The binder covered a long stretch of helical surface on a phasin family protein from Nisaea, where nonpolar side chains lay interspersed with polar ones. It was a 72-residue minibinder made of two helices joined by a glycine-rich loop. Every structure and outcome described here came from computational prediction, and none was measured in an experiment.

Target sequence: MAKQENPFLNIDFQKIMTEFKMPGIDADALMNAQQKNIEAITAANQLAAEGMQAIGKRQAELFQQAIAESQKALGELMAQGAPEDRVAKQAETVKTTIERTVANIREISEMLAKSNQEAFDVINKRIAESLDEVQSLSSKK

Starting binder sequence: GRRDRRERRERRERRARLAQRVIARAERRHAALQRRIAGAGGGSPDLIREILLAPLEDAPVVIEVILLVAPD

This is the structural model for those sequences.
Amino acid sequence: MAKQENPFLNIDFQKIMTEFKMPGIDADALMNAQQKNIEAITAANQLAAEGMQAIGKRQAELFQQAIAESQKALGELMAQGAPEDRVAKQAETVKTTIERTVANIREISEMLAKSNQEAFDVINKRIAESLDEVQSLSSKK
Amino acid sequence: GRRDRRERRERRERRARLAQRVIARAERRHAALQRRIAGAGGGSPDLIREILLAPLEDAPVVIEVILLVAPD
Repeated sequence: MAKQENPFLNIDFQKIMTEFKMPGIDADALMNAQQKNIEAITAANQLAAEGMQAIGKRQAELFQQAIAESQKALGELMAQGAPEDRVAKQAETVKTTIERTVANIREISEMLAKSNQEAFDVINKRIAESLDEVQSLSSKK
Repeated sequence: GRRDRRERRERRERRARLAQRVIARAERRHAALQRRIAGAGGGSPDLIREILLAPLEDAPVVIEVILLVAPD
């Protein structure tokens, strides 16, 4: 690549930095820092994608539980002959369905927050490294 | 009489068919969401919003089925 994800044909950042070098700037250090930044962003995106797939799997499990409960209620009501008991059971089922819905939203929200935190931690660590690198350059003078 | 019992049975069976359609529609919508999640390289804002709202779309399905099969 230089690889090159670089669809920019033969763009060579090393050559560009050499031709337009500014006094007091270490071109090799800047290129290395930029490569590290790209790697951190790529890793954070991969963590976010993995988190999204885990969240989708959990959401599918929760949906299947809701459908199974609906099918069970339909089967029981079609087989039942005593309607008064079914009204009370039906109200209880609606109540528990609402309670489960709130819990499911909380669980998915917590999984999303955790996934975002993991990706952010990768970026935050890279930011801290970048600050140390800048301080090291200042000390070298 | 006999005619009244037949009419009650036919209404119940119609409600059951409607409940099955509600379930099937929800399953198709969910399958479409899962295909989008599997095909995404990362979460877009629209996909994230849809995932967070999915439980709010699932609850009406369960409740609607329960109400459709309610006793007369």

The binder's first helix ran past target G56, F63, I67 and L74, while its second followed the target from L112 to Q90. Substitutions were always in the binder, and each variant was compared with the working design, the best found up to that point.

## Variant 1: A26G, A40L, P55Y

Together, A26G, A40L and P55Y were predicted to destabilize the complex severely, and no reliable binding pose emerged. Binder A26 had rested against target F63 and binder P55 against target N104 and I105, while binder A40 had no consistent contact. Glycine removes a methyl group and weakens helices, and tyrosine is much bulkier than proline, so either could have contributed.

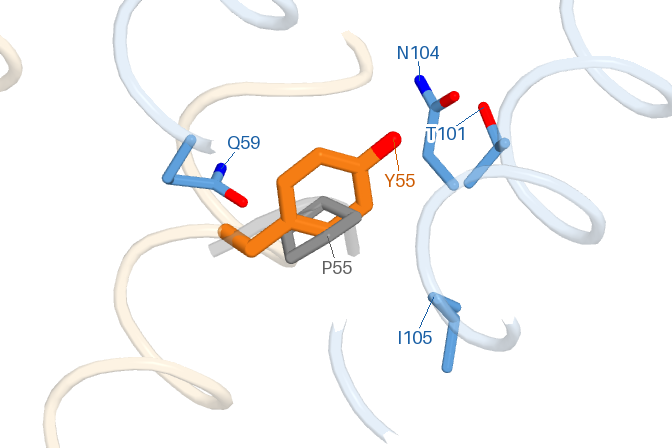
P55Y, laid onto the earlier design's pose near target Q59, T101, N104 and I105, with the old side chain gray, the new one orange and target residues blue. These views use one predicted model apiece and draw its polar contacts as dashes; some don't hold up in repeat predictions, and the text doesn't count them.

## Variant 2: Q34K, L52F, V65I

The combination of Q34K, L52F and V65I was predicted to be strongly deleterious, leaving the binder without a dependable pose. Binder Q34 had hydrogen-bonded to the backbone of target G56, binder L52 had lain against target I108 and S109, and binder V65 had met target S70. Lysine may not have reproduced that bond, and the two enlarged nonpolar side chains may have lacked room.

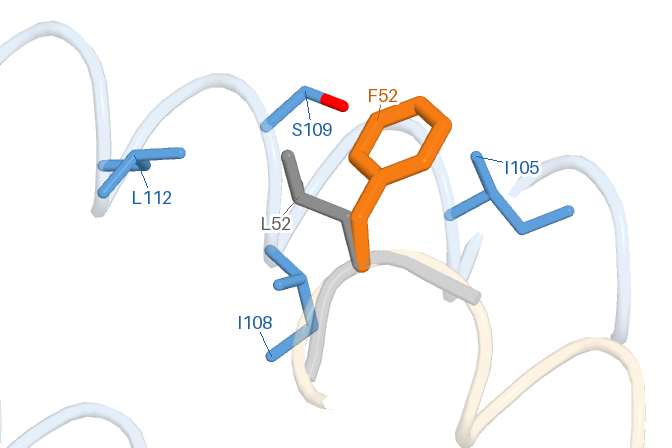
L52F beside target I105, I108, S109 and L112.

## Variant 3: E27D, I48L, A70P

A large destabilization was predicted for E27D, I48L and A70P, and the binder could not be placed with confidence. Binder E27 had contacted target F63, binder I48 had contacted target L112, and binder A70 had only grazed target Q90. Aspartate suits helices less well than glutamate and proline restricts the backbone, but no single cause could be identified.

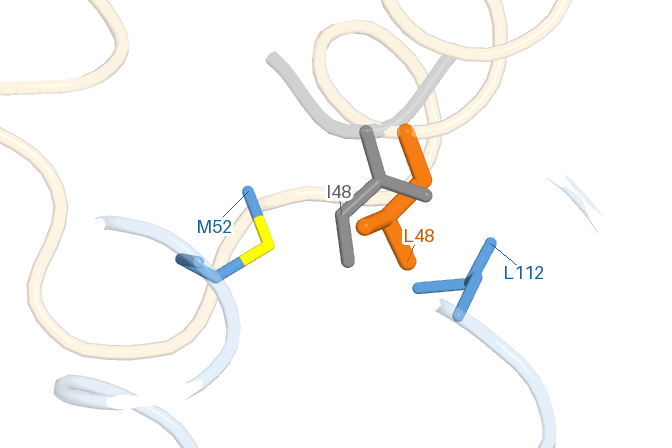
I48L near target M52 and L112.

## Variant 4: R8E, G43P, L47I

R8E, G43P and L47I were predicted to stabilize the complex, and this variant became the working design. Binder G43 had brushed target M52, whereas the new proline settled against target A48. Binder positions 8 and 47 had no consistent target contact before or after. Elsewhere, binder P71 gained target R86 and binder I66 lost target V94. Proline may have stiffened the loop while adding nonpolar surface, although its effect was not isolated.

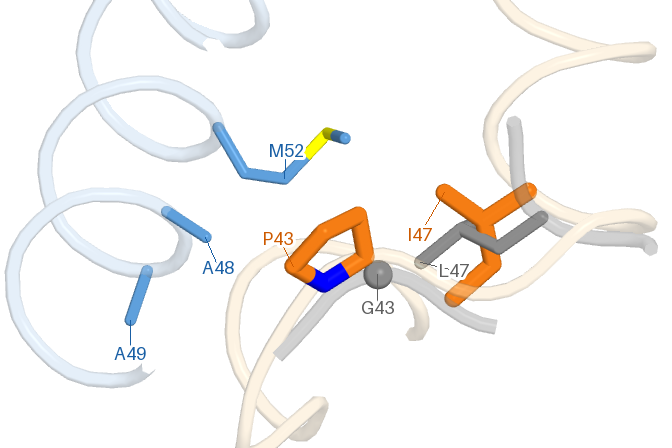
G43P and L47I with target A48, A49 and M52.

## Variant 5: Q20E, E27R, I63T

The variant carrying Q20E, E27R and I63T was predicted to be deleterious. Binder position 20 stayed against target L74, and position 27 against target F63. The clearest change was at binder position 63, where isoleucine had packed against target V94 and T97 but threonine hardly reached them. The shorter, more polar side chain plausibly covered this patch less well.

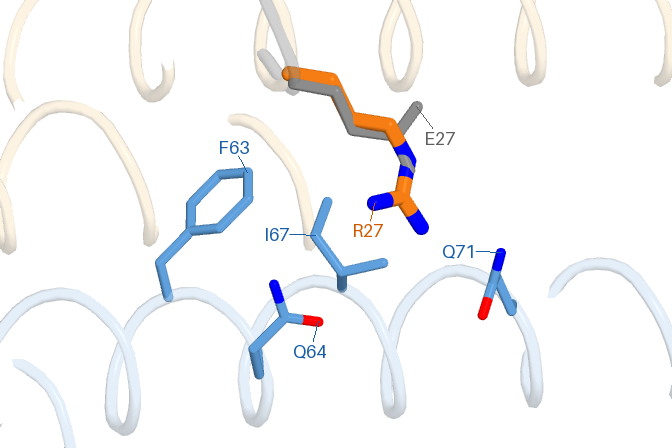
E27R near target F63, Q64, I67 and Q71.

## Variant 6: E27M, P43F, P71L

E27M, P43F and P71L were predicted to destabilize the complex. Binder M27 retained target F63, and the phenylalanine at binder position 43 reached beyond target A48 to M52, I55, L112 and S115. Binder position 71, however, lost target R86 and found no lasting partner. Removing two prolines may have loosened the loop and tail, and the broader contact did not amount to a better prediction.

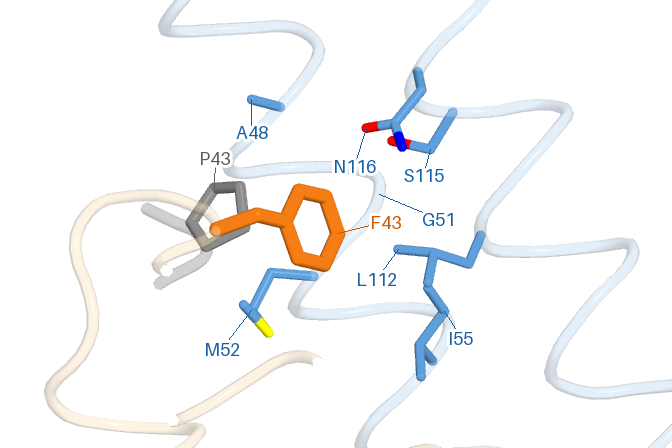
P43F among target A48, M52, I55, L112 and S115.

## Variant 7: A38S, P55D, A59I

With A38S, P55D and A59I, the predicted effect was strongly deleterious. Aspartate at binder position 55 hydrogen-bonded to target Q59 but gave up the proline's packing against target N104 and I105. Binder I59 still met target T101, and binder S38 lost a marginal contact with target Q53. A charged group probably fitted poorly beside the target's isoleucine, even with a hydrogen bond in exchange.

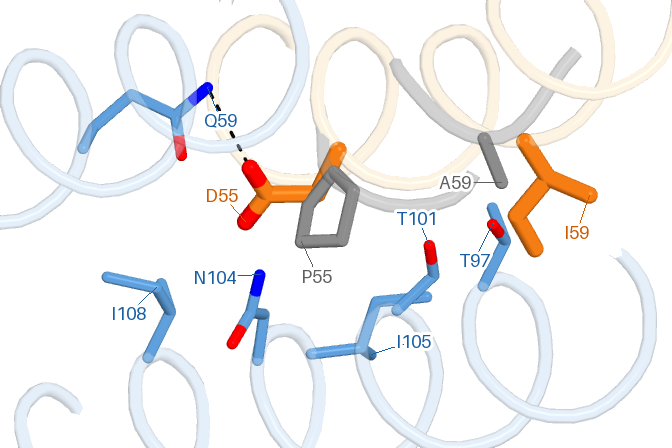
P55D and A59I near target Q59, T101, N104 and I105.

## Variant 8: A38S, D58G, A59T

A38S, D58G and A59T were predicted to destabilize the complex greatly. Binder S38 again made no consistent contact. Binder D58 had lain against target F63, whereas glycine only skimmed target F63 and A66. Threonine at binder position 59 added contact with target T97 and a hydrogen bond to target T101. Those gains may have been outweighed by lost packing and by the poor helix-forming tendency of both glycine and threonine.

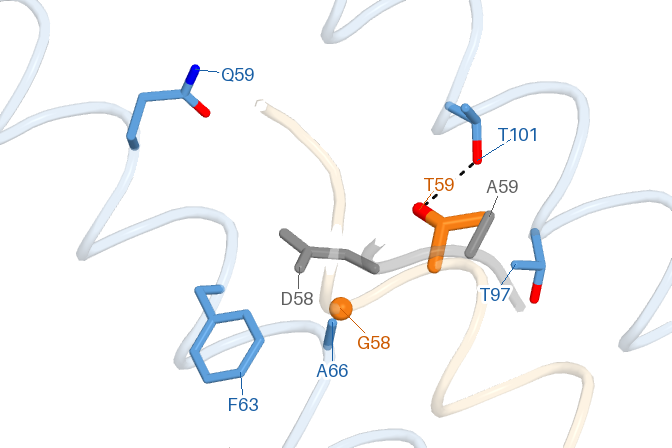
A59T and D58G with target Q59, F63, A66, T97 and T101.

## Variant 9: V62L

On its own, V62L was predicted to be strongly deleterious, and the binder no longer adopted a credible pose. Binder V62 had sat among target A66, E69 and T97. Leucine is just one carbon larger, but it branches farther from the backbone. The result suggested a tight site where shape mattered as well as nonpolar character.

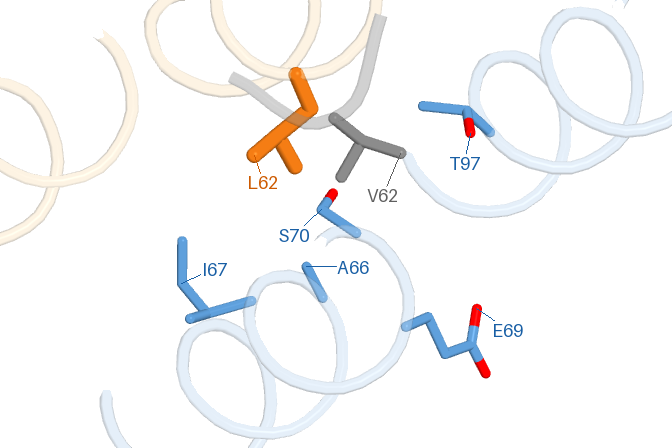
V62L surrounded by target A66, I67, E69, S70 and T97.

## Variant 10: A16E, A40V, I48G

Substitutions A16E, A40V and I48G were predicted to destabilize the complex substantially. Binder A16 had grazed target L74 and M78, and the glutamate now pressed against target L74 and L77, placing a charge beside nonpolar groups. Binder I48 had covered target M52 and L112, while glycine kept only a faint contact with L112. Binder position 40 stayed clear of the target. The misplaced charge or a more flexible second helix could have been responsible.

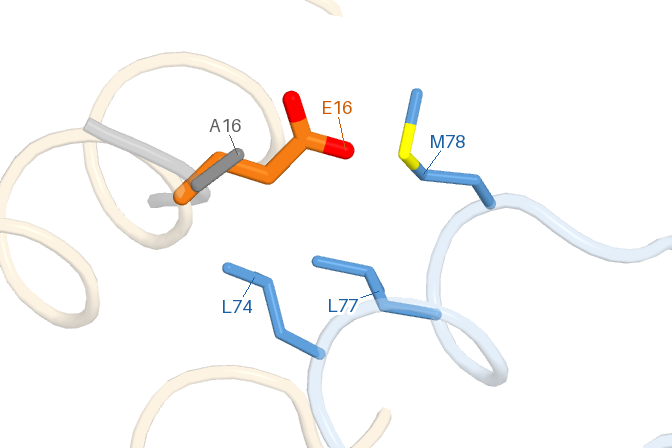
A16E beside target L74, L77 and M78.

## Variant 11: A26F, H30D, I37E

The predicted outcome for A26F, H30D and I37E was strongly deleterious, with no trustworthy pose. Binder A26 and H30 had shared target F63, with H30 also meeting target A60, and binder I37 had lain over target G56. Phenylalanine may have crowded the target's ring, while the two acids brought charge to places that offered little to balance it.

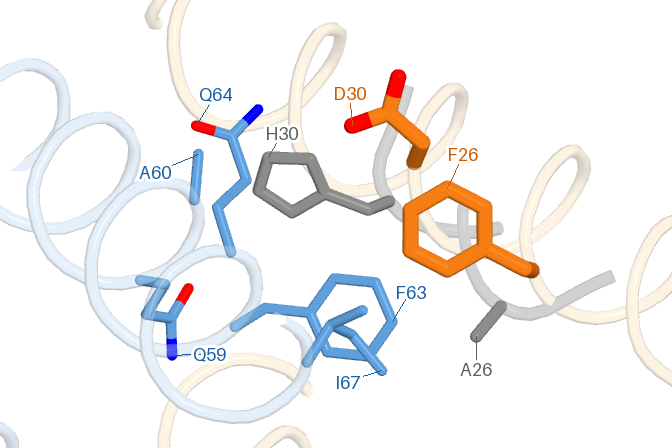
A26F and H30D near target Q59, A60, F63 and I67.

## Variant 12: A26G, P55M, L56F

A26G, P55M and L56F were predicted to destabilize the complex severely, and the binder's placement became uncertain. Binder A26 had contacted target F63, binder P55 target N104 and I105, and binder L56 target I105. Enlarging two neighbors that faced the same isoleucine may have overfilled the site. A26G was also present in variant 1, so it remained a suspect too.

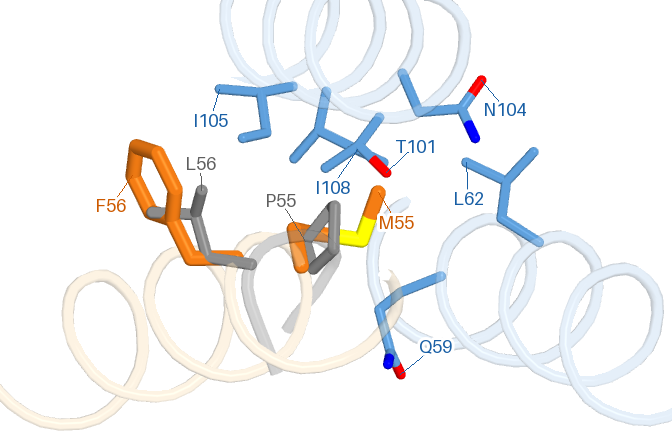
P55M and L56F near target T101, N104, I105 and I108.

## Variant 13: E27R, I48A, I66V

Combining E27R, I48A and I66V was predicted to be beneficial, and all three were carried forward. Binder R27 kept target F63, binder A48 kept target M52 while releasing L112, and binder V66 kept target Q90 and T93. Elsewhere, binder P43, I51 and L52 gained target A49, Q59 and I108, respectively.

The smaller side chains may have let the second helix settle more closely, and alanine, unlike the glycine tried earlier at position 48, supports a helix. E27R had also appeared in the deleterious variant 5, which showed how little a grouped result says about one member.

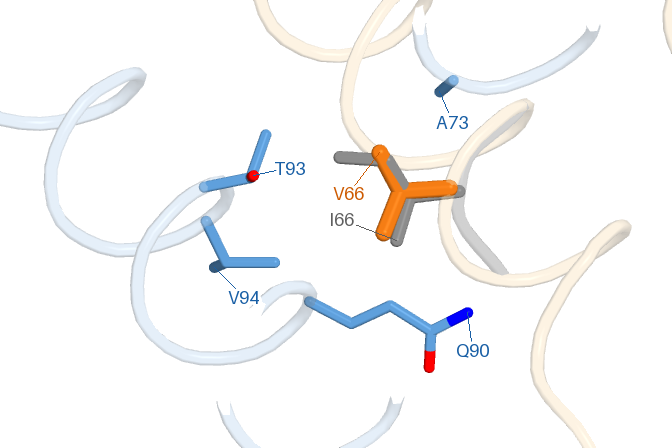
I66V with target A73, Q90, T93 and V94.

## Variant 14: P55G, D58G, V69T

Destabilization was predicted for P55G, D58G and V69T. The glycines kept only glancing contacts where binder P55 had packed against target N104 and I105 and binder D58 against target F63. Threonine at binder position 69 retained target L77 and hydrogen-bonded to target Q90, but lost target L74. The polar gains apparently did not make up for thinner packing and a more flexible helix.

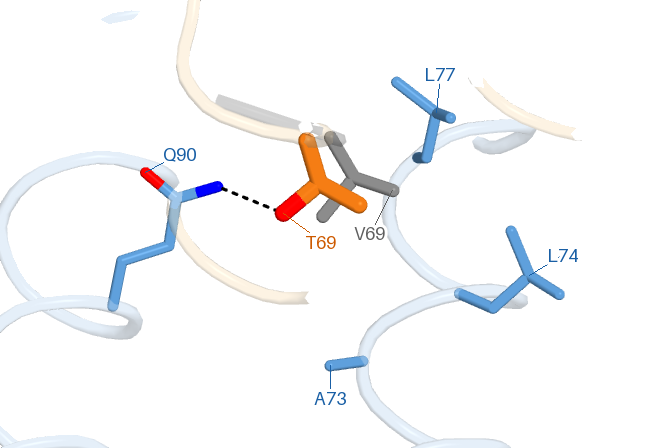
V69T near target A73, L74, L77 and Q90.

## Variant 15: I51Q

The single substitution I51Q was predicted to be strongly deleterious. Binder I51 had packed against target Q59, whereas glutamine met target I55 and hydrogen-bonded to the backbone of target M52. The bond from binder Q34 to the backbone of target G56 disappeared. An amide must shed water to enter a largely nonpolar site, and that cost probably exceeded the value of its new bond.

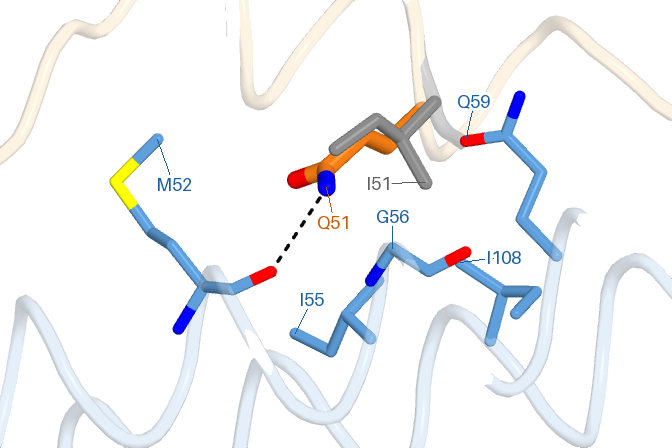
I51Q among target M52, I55, G56, Q59 and I108.

## Variant 16: P60L

P60L alone was predicted to stabilize the complex and joined the working design. Neither residue at this binder position contacted the target consistently, so the benefit was probably indirect: proline interrupts a helix's backbone hydrogen bonds, and leucine can restore them. Binder I37 gained target M52 and G56, and binder G41 formed a backbone-to-backbone hydrogen bond with target A49. Meanwhile, binder P43 lost target A48 and A49, and binder R12 lost target M78.

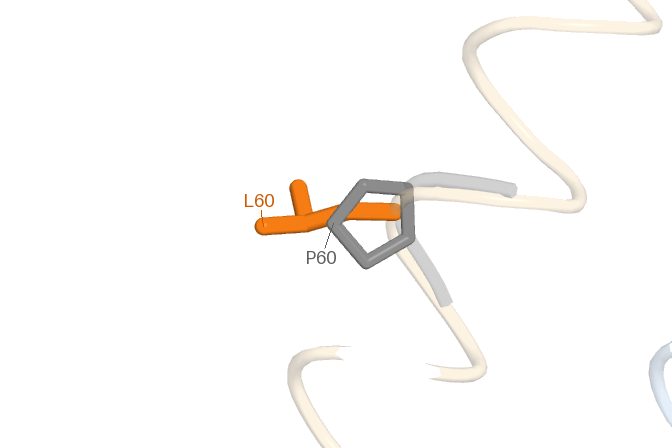
P60L, with no target residue close enough to be drawn.

## Variant 17: A26S, I51M, A54Q

A26S, I51M and A54Q were predicted to be deleterious. Serine at binder position 26 only grazed target F63, where alanine had packed. Binder M51 kept target M52 and I55 and added Q59, including a hydrogen bond through the binder's backbone, while binder Q54 stayed against target Q59. Binder G41 lost its bond to target A49, and binder I37 lost target M52. Weaker packing at the aromatic ring or a shifted loop may have explained the decline.

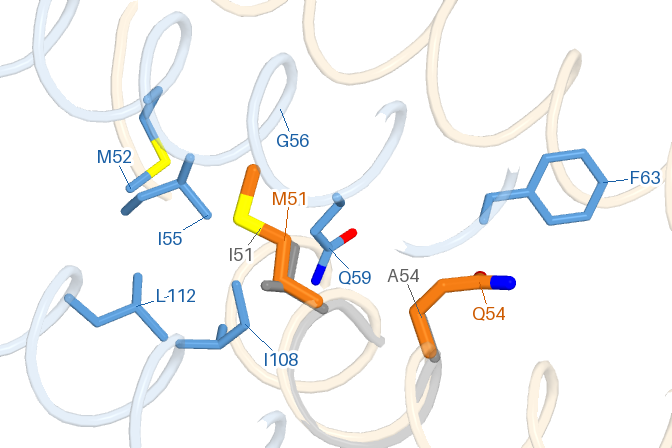
I51M and A54Q near target M52, I55, Q59 and F63.

## What the predictions favored

The best design was variant 16, which carried R8E, E27R, G43P, L47I, I48A, P60L and I66V. Its complex was predicted to be far more stable than the starting one, and its interface was modelled with confidence.

Final binder sequence: GRRDRREERERRERRARLAQRVIARARRRHAALQRRIAGAGGPSPDIAREILLAPLEDALVVIEVVLLVAPD

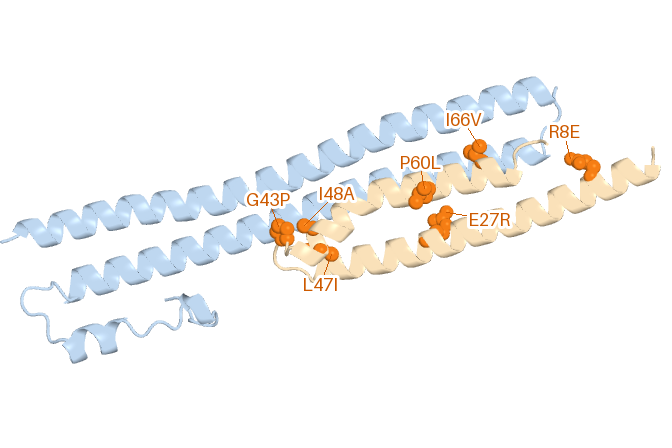
The whole final complex, with the target pale blue, the binder pale orange and side chains that differ from the start shown as orange spheres.

The predictions favored compact, mostly nonpolar side chains along the binder's second helix. The firmest evidence was for valine at position 62, among target A66, E69 and T97, and isoleucine at 51, against target M52 and I55. Grouped variants also supported binder L52 against target I108, S109 and L112, binder P55 against target N104 and I105, and binder A59 against target T101. Alanine at 48 and valine at 66 sufficed, and binder V69 covered target A73, L74 and L77.

Target F63 was surrounded by binder A26, R27, H30 and D58, and every variant that replaced the small alanine fared worse. Polar anchors joined binder Q34 to the backbone of target G56, binder D58 to target Q59, and the backbone of binder G41 to that of target A49. Proline appeared to suit binder positions 43, 55 and 71, but leucine was preferred at 60, away from the target.

Overall, the predictions argued against extra bulk at snug sites, glycine within the helices, charge beside nonpolar patches, and trading close packing for a new hydrogen bond.